# Designing a nanobody against a ribonuclease regulator domain protein

The target is Regulator of ribonuclease activity B domain-containing protein.

Target sequence: MSKVIAALLDTSYQDTQLLISNDEKGDNFSEFRAVDFTLYAKTREKGELAAGFINDNNYGKATYEDVENNHRIKVVINMPTTQNILCSVSGLMTCLAALYDLQYDGWGCVLQTNE

Starting nanobody, numbered sequentially along the chain: EVQVVESGGGLVQPGGSLRLSCAASGFSFSEYIVWVGWYRQAPGNQHERVAIIFSRGSTNYPDSVKGRFTISRDNAKNTGYLQMNSLKSEDTAVYYCATLVSLGGGEDELYWGQGTQVTVSS

In silico complex, binder last:
């Protein structure tokens, strides 16, 4: 099994567990919200390159920042968190991490409840 | 609002162990910990990062502590831990917890504790 396929399977499992937790808290998955995807690079140069690639191809709004020597790429997308959409985008982040030798650290968002 | 408090420091003999805790509190419903890092500072020195753990569990350590220190986190308690084994006199320092917290909407903020003293002495 390729390392990328194994990473995608792990990402899908972790995404599903987070979605189950969000559902238990009453999140309405179909509502659009800002979803943050976080990746880390080993160097500033790689972090800026990966952020630029994401921006240039309109995969999301990517921002590079050095936070206490952690080279963070934050990708913000206004999207729903229905399982197929969320897992597809999170899978894209997993693949980009493999291509750019990044650490993909998952996603988070403000929950969208009916109150 | 968000507050970070370290505990577990103290005096220990060389070769001994300590477990530090980093308790974060005061979160709104939408806030969550992105990463927890432990830093240390001895008098006259700059802060040195000794451990970091990210939200999906990845960790990093400098060579000076690798194999001796282990960082972990309990997301249900919003608490990070640093297990320090095989302590040496050069590990003597004030240890600070740093917690990056997502505020939602693409914003986050870094919070520091006040520090806990670790002294390794015969």
């Amino acid at each position: 099994m390729s390392k990328v396929i194994a990473a995608l399977l792990d990402t899908s499992y972790q995404d599903t567990q987070l979605l189950i937790s969000n559902d238990e808290k009453g999140d309405n998955f179909s509502e659009f919200r800002a979803v943050d995807f976080t990746l880390y690079a080993k160097t500033r140069e790689k972090g800026e390159l990966a952020a630029g690639f994401i921006n240039d191809n309109n995969y999301g709004k990517a921002t590079y920042e050095d936070v206490e020597n952690n080279h963070r790429i934050k990708v913000v997308i206004n999207m729903p968190t229905t399982q197929n959409i969320l897992c597809s985008v999170s899978g894209l982040m997993t693949c980009l991490a493999a291509l750019y030798d990044l650490q993909y650290d998952g996603w988070g968002c403000v929950l969208q409840t009916n109150e | 609002e968000v507050q970070v408090v370290e505990s577990g420091g103290g005096l220990v003999q060389p070769g001994g162990s300590l477990r530090l805790s980093c308790a974060a509190s005061g979160f709104s419903f939408s806030e969550y910990i992105v990463w927890v890092g432990w830093y240390r500072q001895a008098p006259g020195n700059q802060h040195e990062r000794v451990a970091i753990i990210f939200s999906r569990g990845s960790t990093n350590y400098p060579d000076s502590v690798k194999g001796r220190f282990t960082i972990s986190r309990d997301n249900a308690k919003n608490t990070g831990y640093l297990q320090m084994n095989s302590l040496k006199s050069e590990d003597t320092a004030v240890y600070y917890c740093a917690t990056l917290v997502s505020l939602g909407g693409g914003e986050d903020e870094l919070y520091w504790g006040q520090g806990t003293q670790v002294t390794v002495s015969s």

Nothing here is measured in a lab: every structure and outcome is a computational prediction.

## Round 1

Problem: The binder takes Phe29 to Val, Gly106 to Trp and Leu110 to Lys. Phe29 grazes target Leu111, the Gly106 backbone hydrogen-bonds to target Asp36, and Leu110 rests against target Glu68. Is the variant predicted to bind more strongly or more weakly than its parent, the starting design?

Solution: Far more weakly, so the parent stays. No reliable pose emerges. Tryptophan may crowd the CDR3 loop near target Asp36, though any of the substitutions could be responsible.

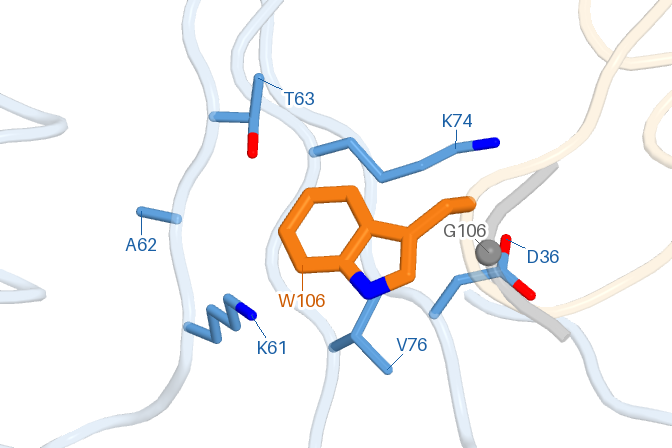
Gly106 to Trp, with the old residue gray, the new orange, and target residues including Asp36, Lys74 and Val76 blue. In every panel, a dashed line is a polar contact in that particular model; the discussion ignores those that don't recur across predictions.

## Round 2

Problem: The binder's CDR2 takes Phe54 to Asn and Arg56 to Phe. Phe54 lies against target Tyr40, Gln103 and Asp105. Arg56 salt-bridges target Asp10, hydrogen-bonds to Thr11 and Asp105, and lies along Tyr104 through Gly106. Is this a stronger predicted binder than the parent?

Solution: No, far weaker, with no dependable placement. Losing aromatic packing, the positive charge or both probably explains it.

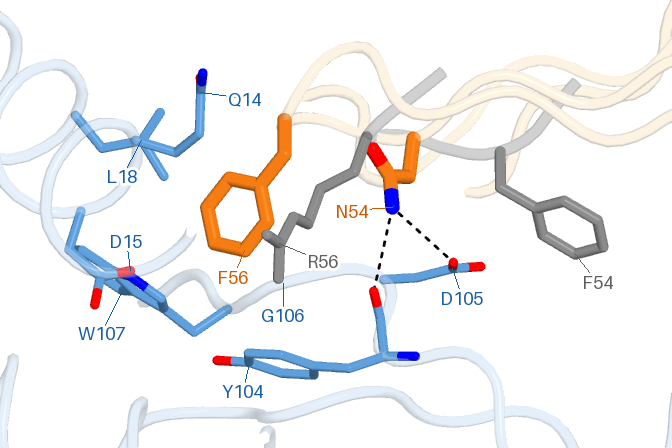
Arg56 to Phe and Phe54 to Asn, with target Gln14, Tyr104 and Asp105.

## Round 3

Problem: The substitutions are Arg56 to Asn, Gly104 to Tyr and Asp108 to Pro. Arg56 pairs with target Asp10, Gly104 brushes target Val110, and Asp108 salt-bridges target Arg72 and Lys74. Is stronger binding expected?

Solution: No, much weaker, and the complex is uncertain. Neutral replacements cannot keep the salt bridges, a likely cause.

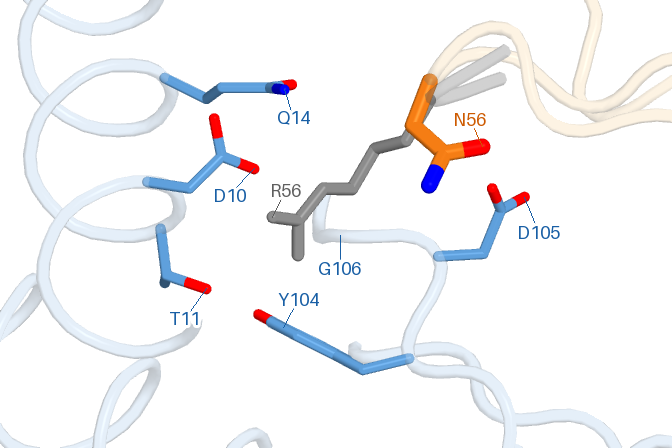
Arg56 to Asn on the parent's pose, with target Asp10, Thr11 and Asp105.

## Round 4

Problem: The binder takes Trp35 to Arg, Arg56 to Gly and Ser58 to Leu. Trp35 leans on target Tyr40, Arg56 reaches target Asp10, and Ser58 skims target Gln103. Is modelled binding stronger or weaker than the parent's?

Solution: Far weaker, without a settled pose. Glycine supplies neither arginine's charge nor its packing, and losing the tryptophan ring may add to the cost.

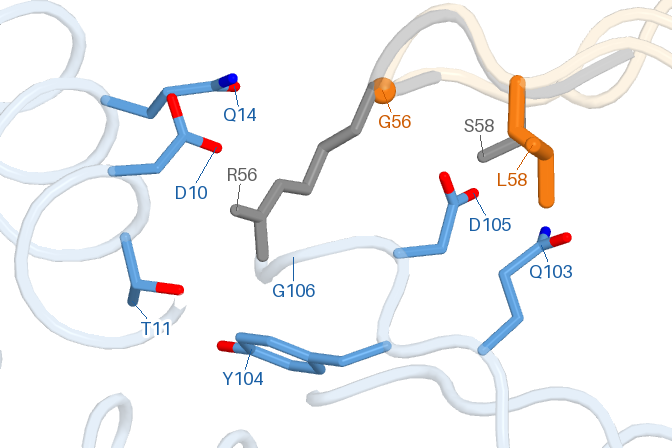
Arg56 to Gly and Ser58 to Leu on the parent's pose, with target Asp10, Gln103 and Asp105.

## Round 5

Problem: CDR1 takes Glu31 to Arg, and CDR3 takes Glu107 to Leu. Glu31 has no lasting target contact, while Glu107 just reaches target Lys74. Is this a stronger predicted binder than the parent?

Solution: Yes, stronger, and it becomes the parent. Neither new residue holds a steady contact, so contacts do not explain the gain. Shedding negative charge might suit this acid-rich site.

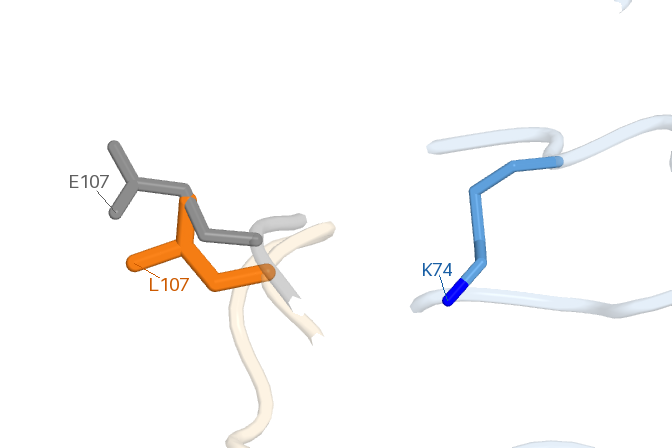
Glu107 to Leu, with target Lys74.

## Round 6

Problem: The substitutions are Ser58 to Leu, Leu100 to Ser and Gly105 to Ala. The old contacts are faint: Ser58 with target Gln103, Leu100 with target Tyr40, Val67 and Arg72, and Gly105 with target Ala34 and Asp36. Is stronger binding predicted?

Solution: Yes, stronger, and all three carry forward. Leu58 packs against target Gln103 and Ala105 additionally grazes target Val76, while Ser100 has no steady partner and Trp35 loosens from target Tyr40. The leucine packing may help, but its effect is not isolated.

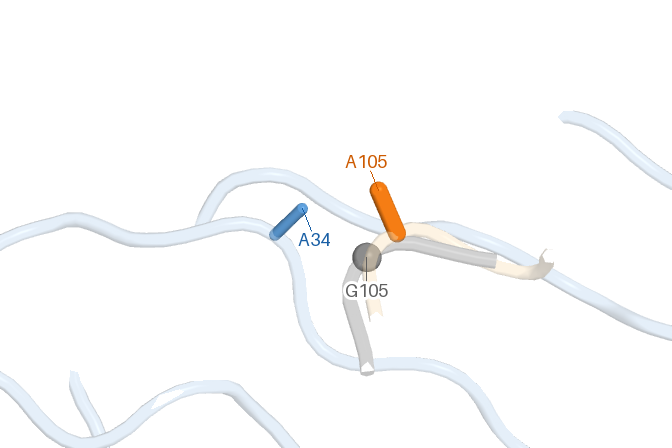
Gly105 to Ala, with target Ala34.

## Round 7

Problem: The binder takes Ser55 to Lys, Arg56 to Thr and Gly106 to Val. Ser55 hydrogen-bonds to target Asp105. In this parent, Arg56 contacts target Thr11, Gln14, Tyr104 and Asp105, and Gly106 skims target Asp36, Lys74 and Val76. Is predicted binding stronger or weaker than the parent's?

Solution: Much weaker, with no trustworthy pose. Disturbing adjacent CDR2 residues plausibly undoes their hold on target Asp105.

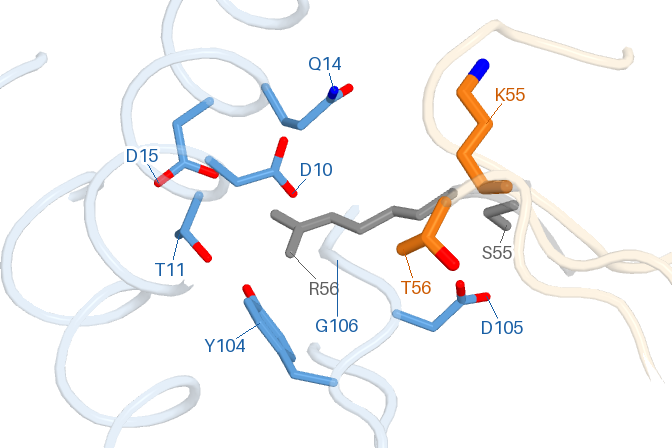
Arg56 to Thr and Ser55 to Lys on the parent's pose, with target Thr11, Gln14 and Asp105.

## Round 8

Problem: The substitutions are Trp35 to Ile and Gly104 to Ile. Trp35 lightly contacts target Tyr40, Val67, Glu68 and Asn70, and Gly104 brushes target Asp36 and Val110. Is the variant expected to bind more strongly than the parent?

Solution: No, far more weakly, and it cannot be placed reliably. Such faint contacts do not explain the loss; branched isoleucine may distort either loop.

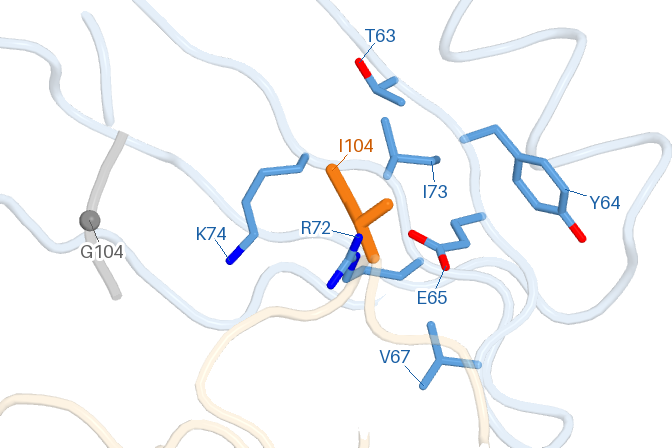
Gly104 to Ile on the parent's pose, with target Val67, Arg72 and Lys74.

## Round 9

Problem: CDR2 takes Ile52 to Asn and Ser55 to Arg. Ile52 grazes target Asn70, and Ser55 hydrogen-bonds to target Asp105 through both backbone and side chain. Is this a stronger predicted binder?

Solution: No, it is weaker. Asn52 still grazes target Asn70. Arg55 keeps the backbone bond but trades the side-chain bond for one to the backbone of target Trp107. Binder Ser30 and Trp35 gain packing, while framework His47 and Arg49 lose bonds to target Glu68 and Asn70. A small hydroxyl seems to fit position 55 better than a long cation.

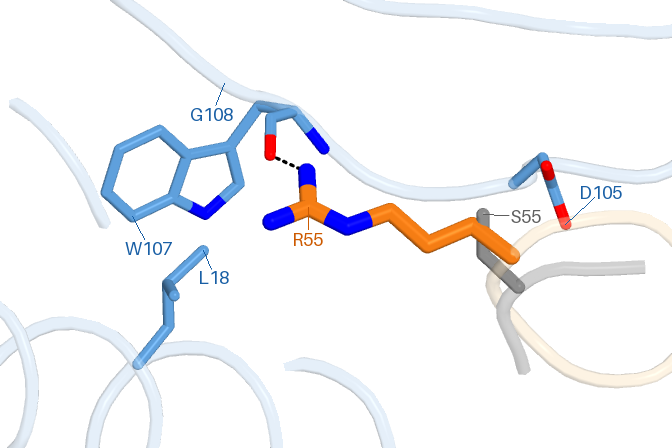
Ser55 to Arg, with target Asp105 and Trp107.

## Round 10

Problem: The binder takes Phe54 to Trp, Arg56 to Gln and Asp108 to Tyr. Phe54 rests on target Tyr40 and Gln103, Arg56 bonds to target Thr11 and Asp105, and Asp108 pairs with target Arg72 and Lys74. Is computed binding stronger or weaker than the parent's?

Solution: Far weaker, with no clear arrangement. Complementary charges disappear from both loops, and the larger rings may also fit poorly.

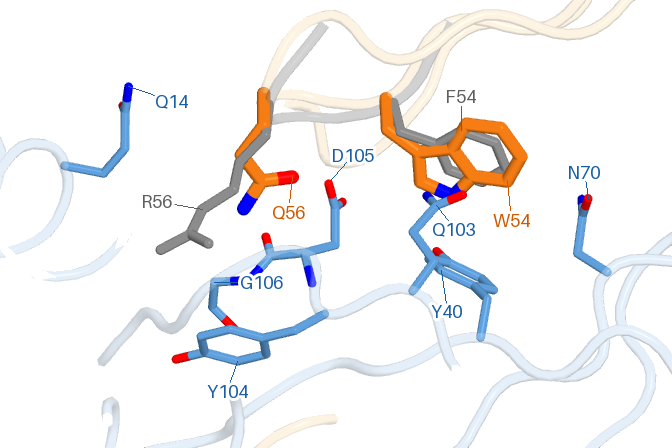
Arg56 to Gln and Phe54 to Trp on the parent's pose, with target Tyr40, Gln103 and Asp105.

## Round 11

Problem: The substitutions are Arg56 to Glu and Asp108 to Pro. Arg56 lies against target Asp105, and Asp108 salt-bridges target Arg72 and Lys74. Is this a stronger predicted binder than the parent?

Solution: No, much weaker, and its placement is unreliable. Glutamate probably meets repulsion near target Asp10 and Asp105, while proline removes a charge and constrains CDR3.

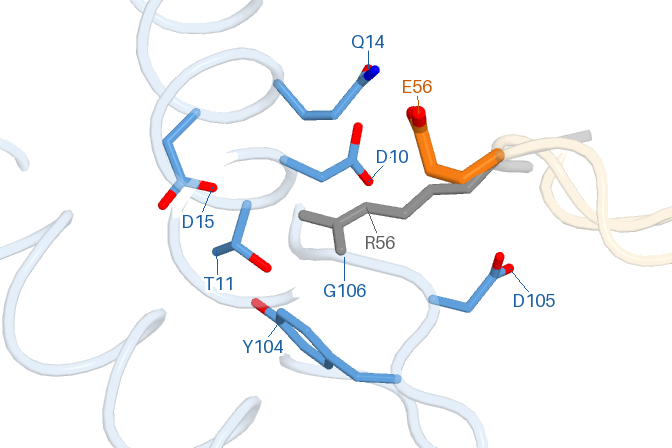
Arg56 to Glu on the parent's pose, with target Asp10, Thr11 and Asp105.

## Round 12

Problem: The binder takes Phe54 to His, Arg56 to Leu and Ala105 to Tyr. Phe54 meets target Tyr40 and Gln103, Arg56 hydrogen-bonds to target Thr11, and Ala105 skims target Ala34, Asp36 and Val76. Is stronger binding expected?

Solution: No, far weaker, with no convincing complex. Leucine lacks arginine's charged tip, a likely cost, though the other substitutions may contribute.

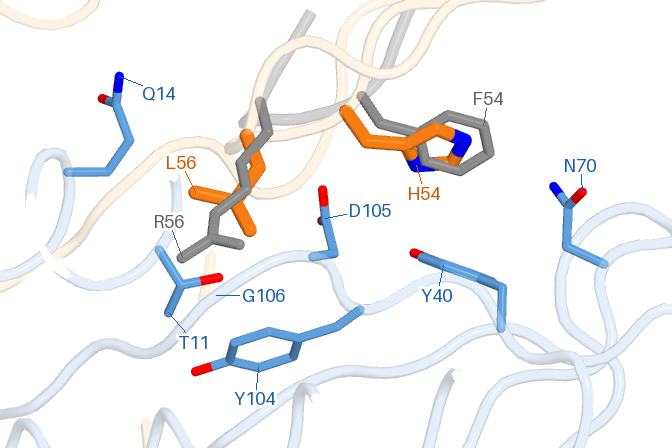
Arg56 to Leu and Phe54 to His, with target Thr11, Tyr40 and Asp105.

## Round 13

Problem: The substitutions are Tyr32 to Arg and Asp108 to Pro. Tyr32, in CDR1, covers target Gly108, while binder Asp108 pairs with target Arg72 and Lys74. Is predicted binding stronger or weaker than the parent's?

Solution: Far weaker, with no reliable pose even though binder Arg56 remains. This suggests that the tyrosine ring, the aspartate or the loop shape around it matters too.

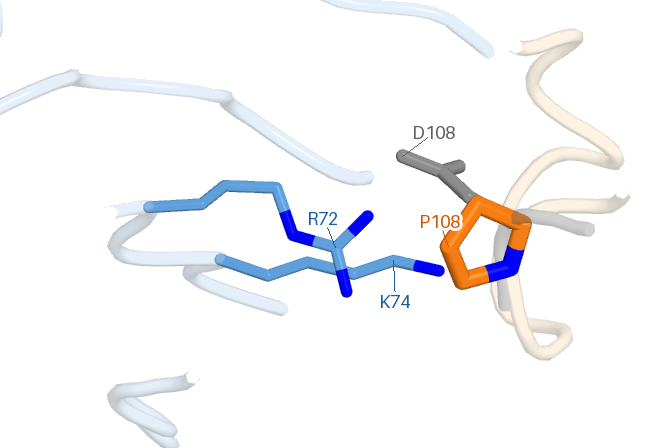
Asp108 to Pro, with target Arg72 and Lys74.

## Round 14

Problem: The binder takes Arg56 to Thr and Gly106 to Glu. Arg56 spans from the target's Asp105 strand to its Thr11 helix, and Gly106 brushes target Asp36, Lys74 and Val76. Is modelled binding stronger than the parent's?

Solution: No, much weaker, and the pose is unresolved. Threonine is probably too short for that span, and glutamate may crowd or repel target Asp36.

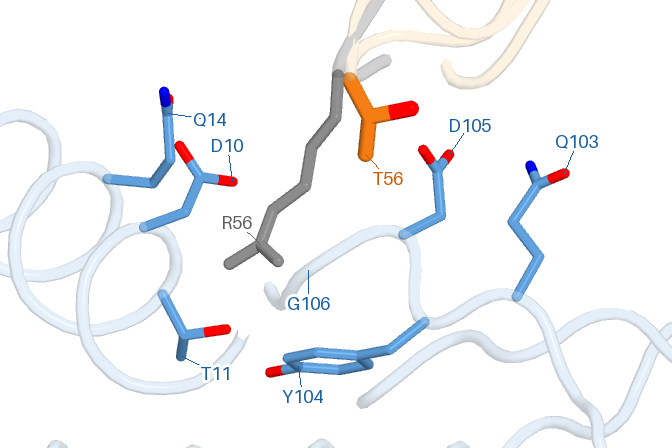
Arg56 to Thr on the parent's pose, with target Thr11, Gln14 and Asp105.

## Round 15

Problem: The substitutions are Phe29 to Tyr, Trp35 to Tyr and Arg56 to His. Phe29 grazes target Lys25, Trp35 skims the patch around target Tyr40 and Glu68, and Arg56 contacts target Thr11, Gln14, Tyr104 and Asp105. Is this a stronger predicted binder?

Solution: No, far weaker, and the binder shifts. Tyr29 has no steady partner, Tyr35 rests on target Glu68, and His56 sits against target Tyr40, Gln103 and Asp105. Despite new contacts elsewhere, binder Tyr32 loses its packing and the framework loses hydrogen bonds. Histidine apparently cannot reach the helix as arginine does.

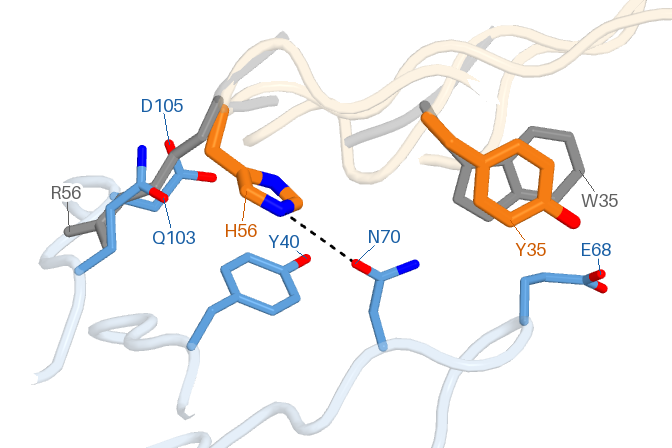
Arg56 to His and Trp35 to Tyr, the parent overlaid on the new pose, with target Tyr40, Glu68 and Asp105.

## Round 16

Problem: The binder takes Ile33 to Gly, Leu58 to Ser and Ala105 to Gly, the latter two restoring starting residues. Ile33 has no lasting target contact, Leu58 presses against target Gln103, and Ala105 brushes target Ala34, Asp36 and Val76. Is predicted binding stronger or weaker than the parent's?

Solution: Stronger, and this becomes the parent. The new residues touch the target faintly at most. However, binder Tyr32 gains packing against target Asp36 and Cys109, and framework Tyr39 bonds to target Asn70, while Arg56 loses its bond to target Thr11. Gly33 may let neighbouring Tyr32 settle closer, although the reversions could also contribute.

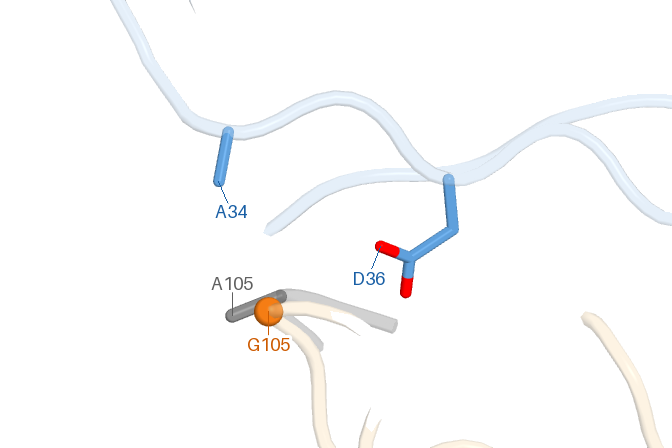
Ala105 to Gly, with target Ala34 and Asp36.

## Round 17

Problem: The substitutions are Tyr32 to Asp, Ile52 to Leu and Gly106 to Tyr. Tyr32 covers target Gly108 and Cys109 and, like the binder's Gly106 backbone, hydrogen-bonds to target Asp36. Ile52 grazes target Asn70. Is this a stronger predicted binder than the parent?

Solution: No, weaker, in a shifted pose. Asp32 moves to target Gly106 and Trp107, Tyr106 meets target Arg72 and Val76, and Leu52 still grazes target Asn70. Binder Arg31 now pairs with target Asp36, but Tyr39 loses target Glu68 and Asn70. The new contacts seem not to repay those lost.

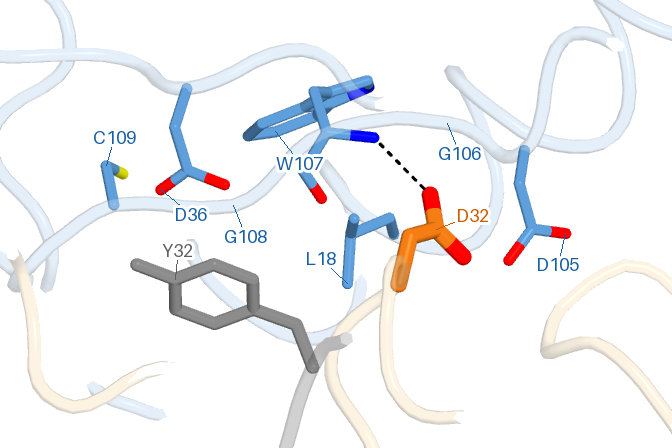
Tyr32 to Asp, with target Asp36, Trp107 and Gly108.

## Round 18

Problem: The binder takes Ser55 to Lys and Ser102 to Thr. Ser55 hydrogen-bonds to target Asp105, and Ser102, in CDR3, to target Lys74. Is stronger binding expected?

Solution: No, far weaker, with no dependable pose. Lysine complements aspartate in charge but probably cannot reproduce serine's close bonding geometry. Threonine's extra methyl may also interfere.

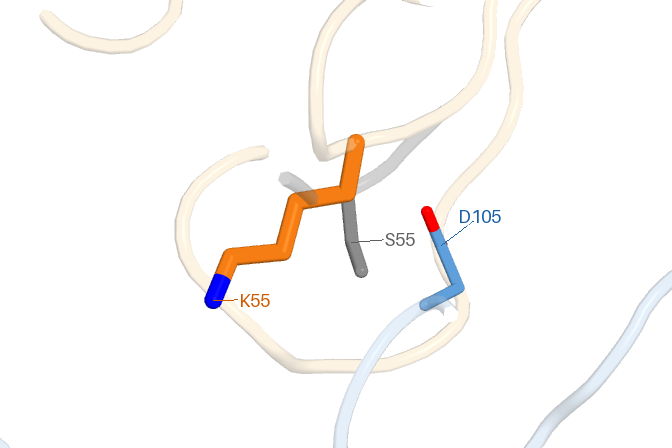
Ser55 to Lys, with target Asp105.

## Round 19

Problem: CDR3 takes Ser102 to Asp, Gly104 to Tyr and Gly106 to His. Ser102 bonds to target Lys74, Gly104 skims target Asp36 and Val110, and the Gly106 backbone bonds to target Asp36. Is predicted binding stronger or weaker than the parent's?

Solution: Far weaker. Asp102 salt-bridges target Lys74 but sits near the like-charged Asp36. Tyr104 rests on target Val110, His106 holds no steady contact, and binder Tyr32, Tyr39 and Phe54 each lose some contact. Repulsion and an altered loop plausibly outweigh the gains.

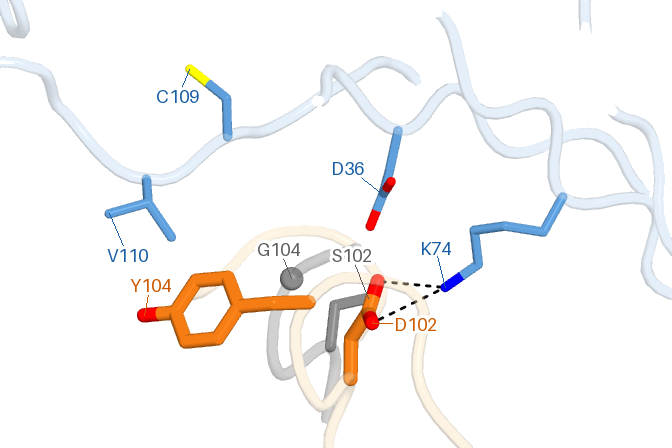
Gly104 to Tyr and Ser102 to Asp, with target Asp36, Lys74 and Val110.

## What does this target want from a binder?

The best design comes from round 16 and is predicted to bind far more strongly than the start. It carries Glu31 to Arg, Ile33 to Gly, Leu100 to Ser and Glu107 to Leu.

Final sequence: EVQVVESGGGLVQPGGSLRLSCAASGFSFSRYGVWVGWYRQAPGNQHERVAIIFSRGSTNYPDSVKGRFTISRDNAKNTGYLQMNSLKSEDTAVYYCATSVSLGGGLDELYWGQGTQVTVSS

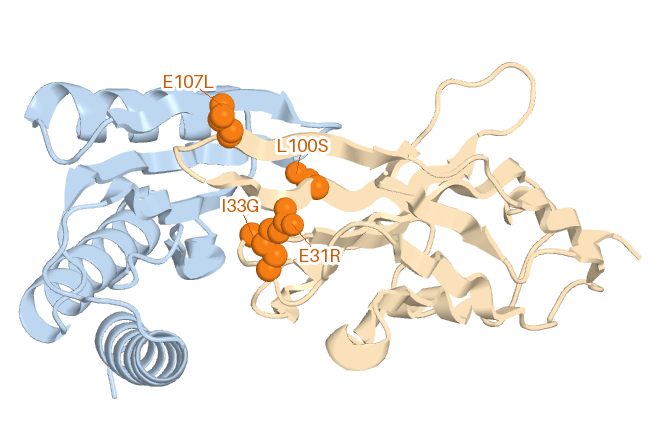
The final complex, with the target pale blue, the binder pale orange and side chains that differ from the start as orange spheres.

In CDR2, the predictions favor aromatic Phe54 against target Tyr40 and Gln103, small polar Ser55 bonding to target Asp105, and long, positive Arg56 reaching target Asp10. In CDR3, they favor acidic Asp108 beside target Arg72 and Lys74, neutral Ser102 bonding to that lysine, and Gly106 offering its backbone to target Asp36. In CDR1, Tyr32 supplies a hydroxyl for target Asp36 and a ring to cover target Gly108 and Cys109. Binder Tyr39, His47, Arg49, Leu110 and Trp112 add hydrogen bonds and packing along target Glu68 through Asn70.

The predicted gains come from changing residues with little direct contact while leaving this core intact. The predictions disfavor variants that replace binder Arg56 or Asp108, lose the Tyr32 or Phe54 side chain, lengthen Ser55, or add bulk at Gly104 or Gly106. Variants replacing Trp35 also fare poorly, despite its light contacts. Because every round combines substitutions, each preference is an inference from recurring patterns.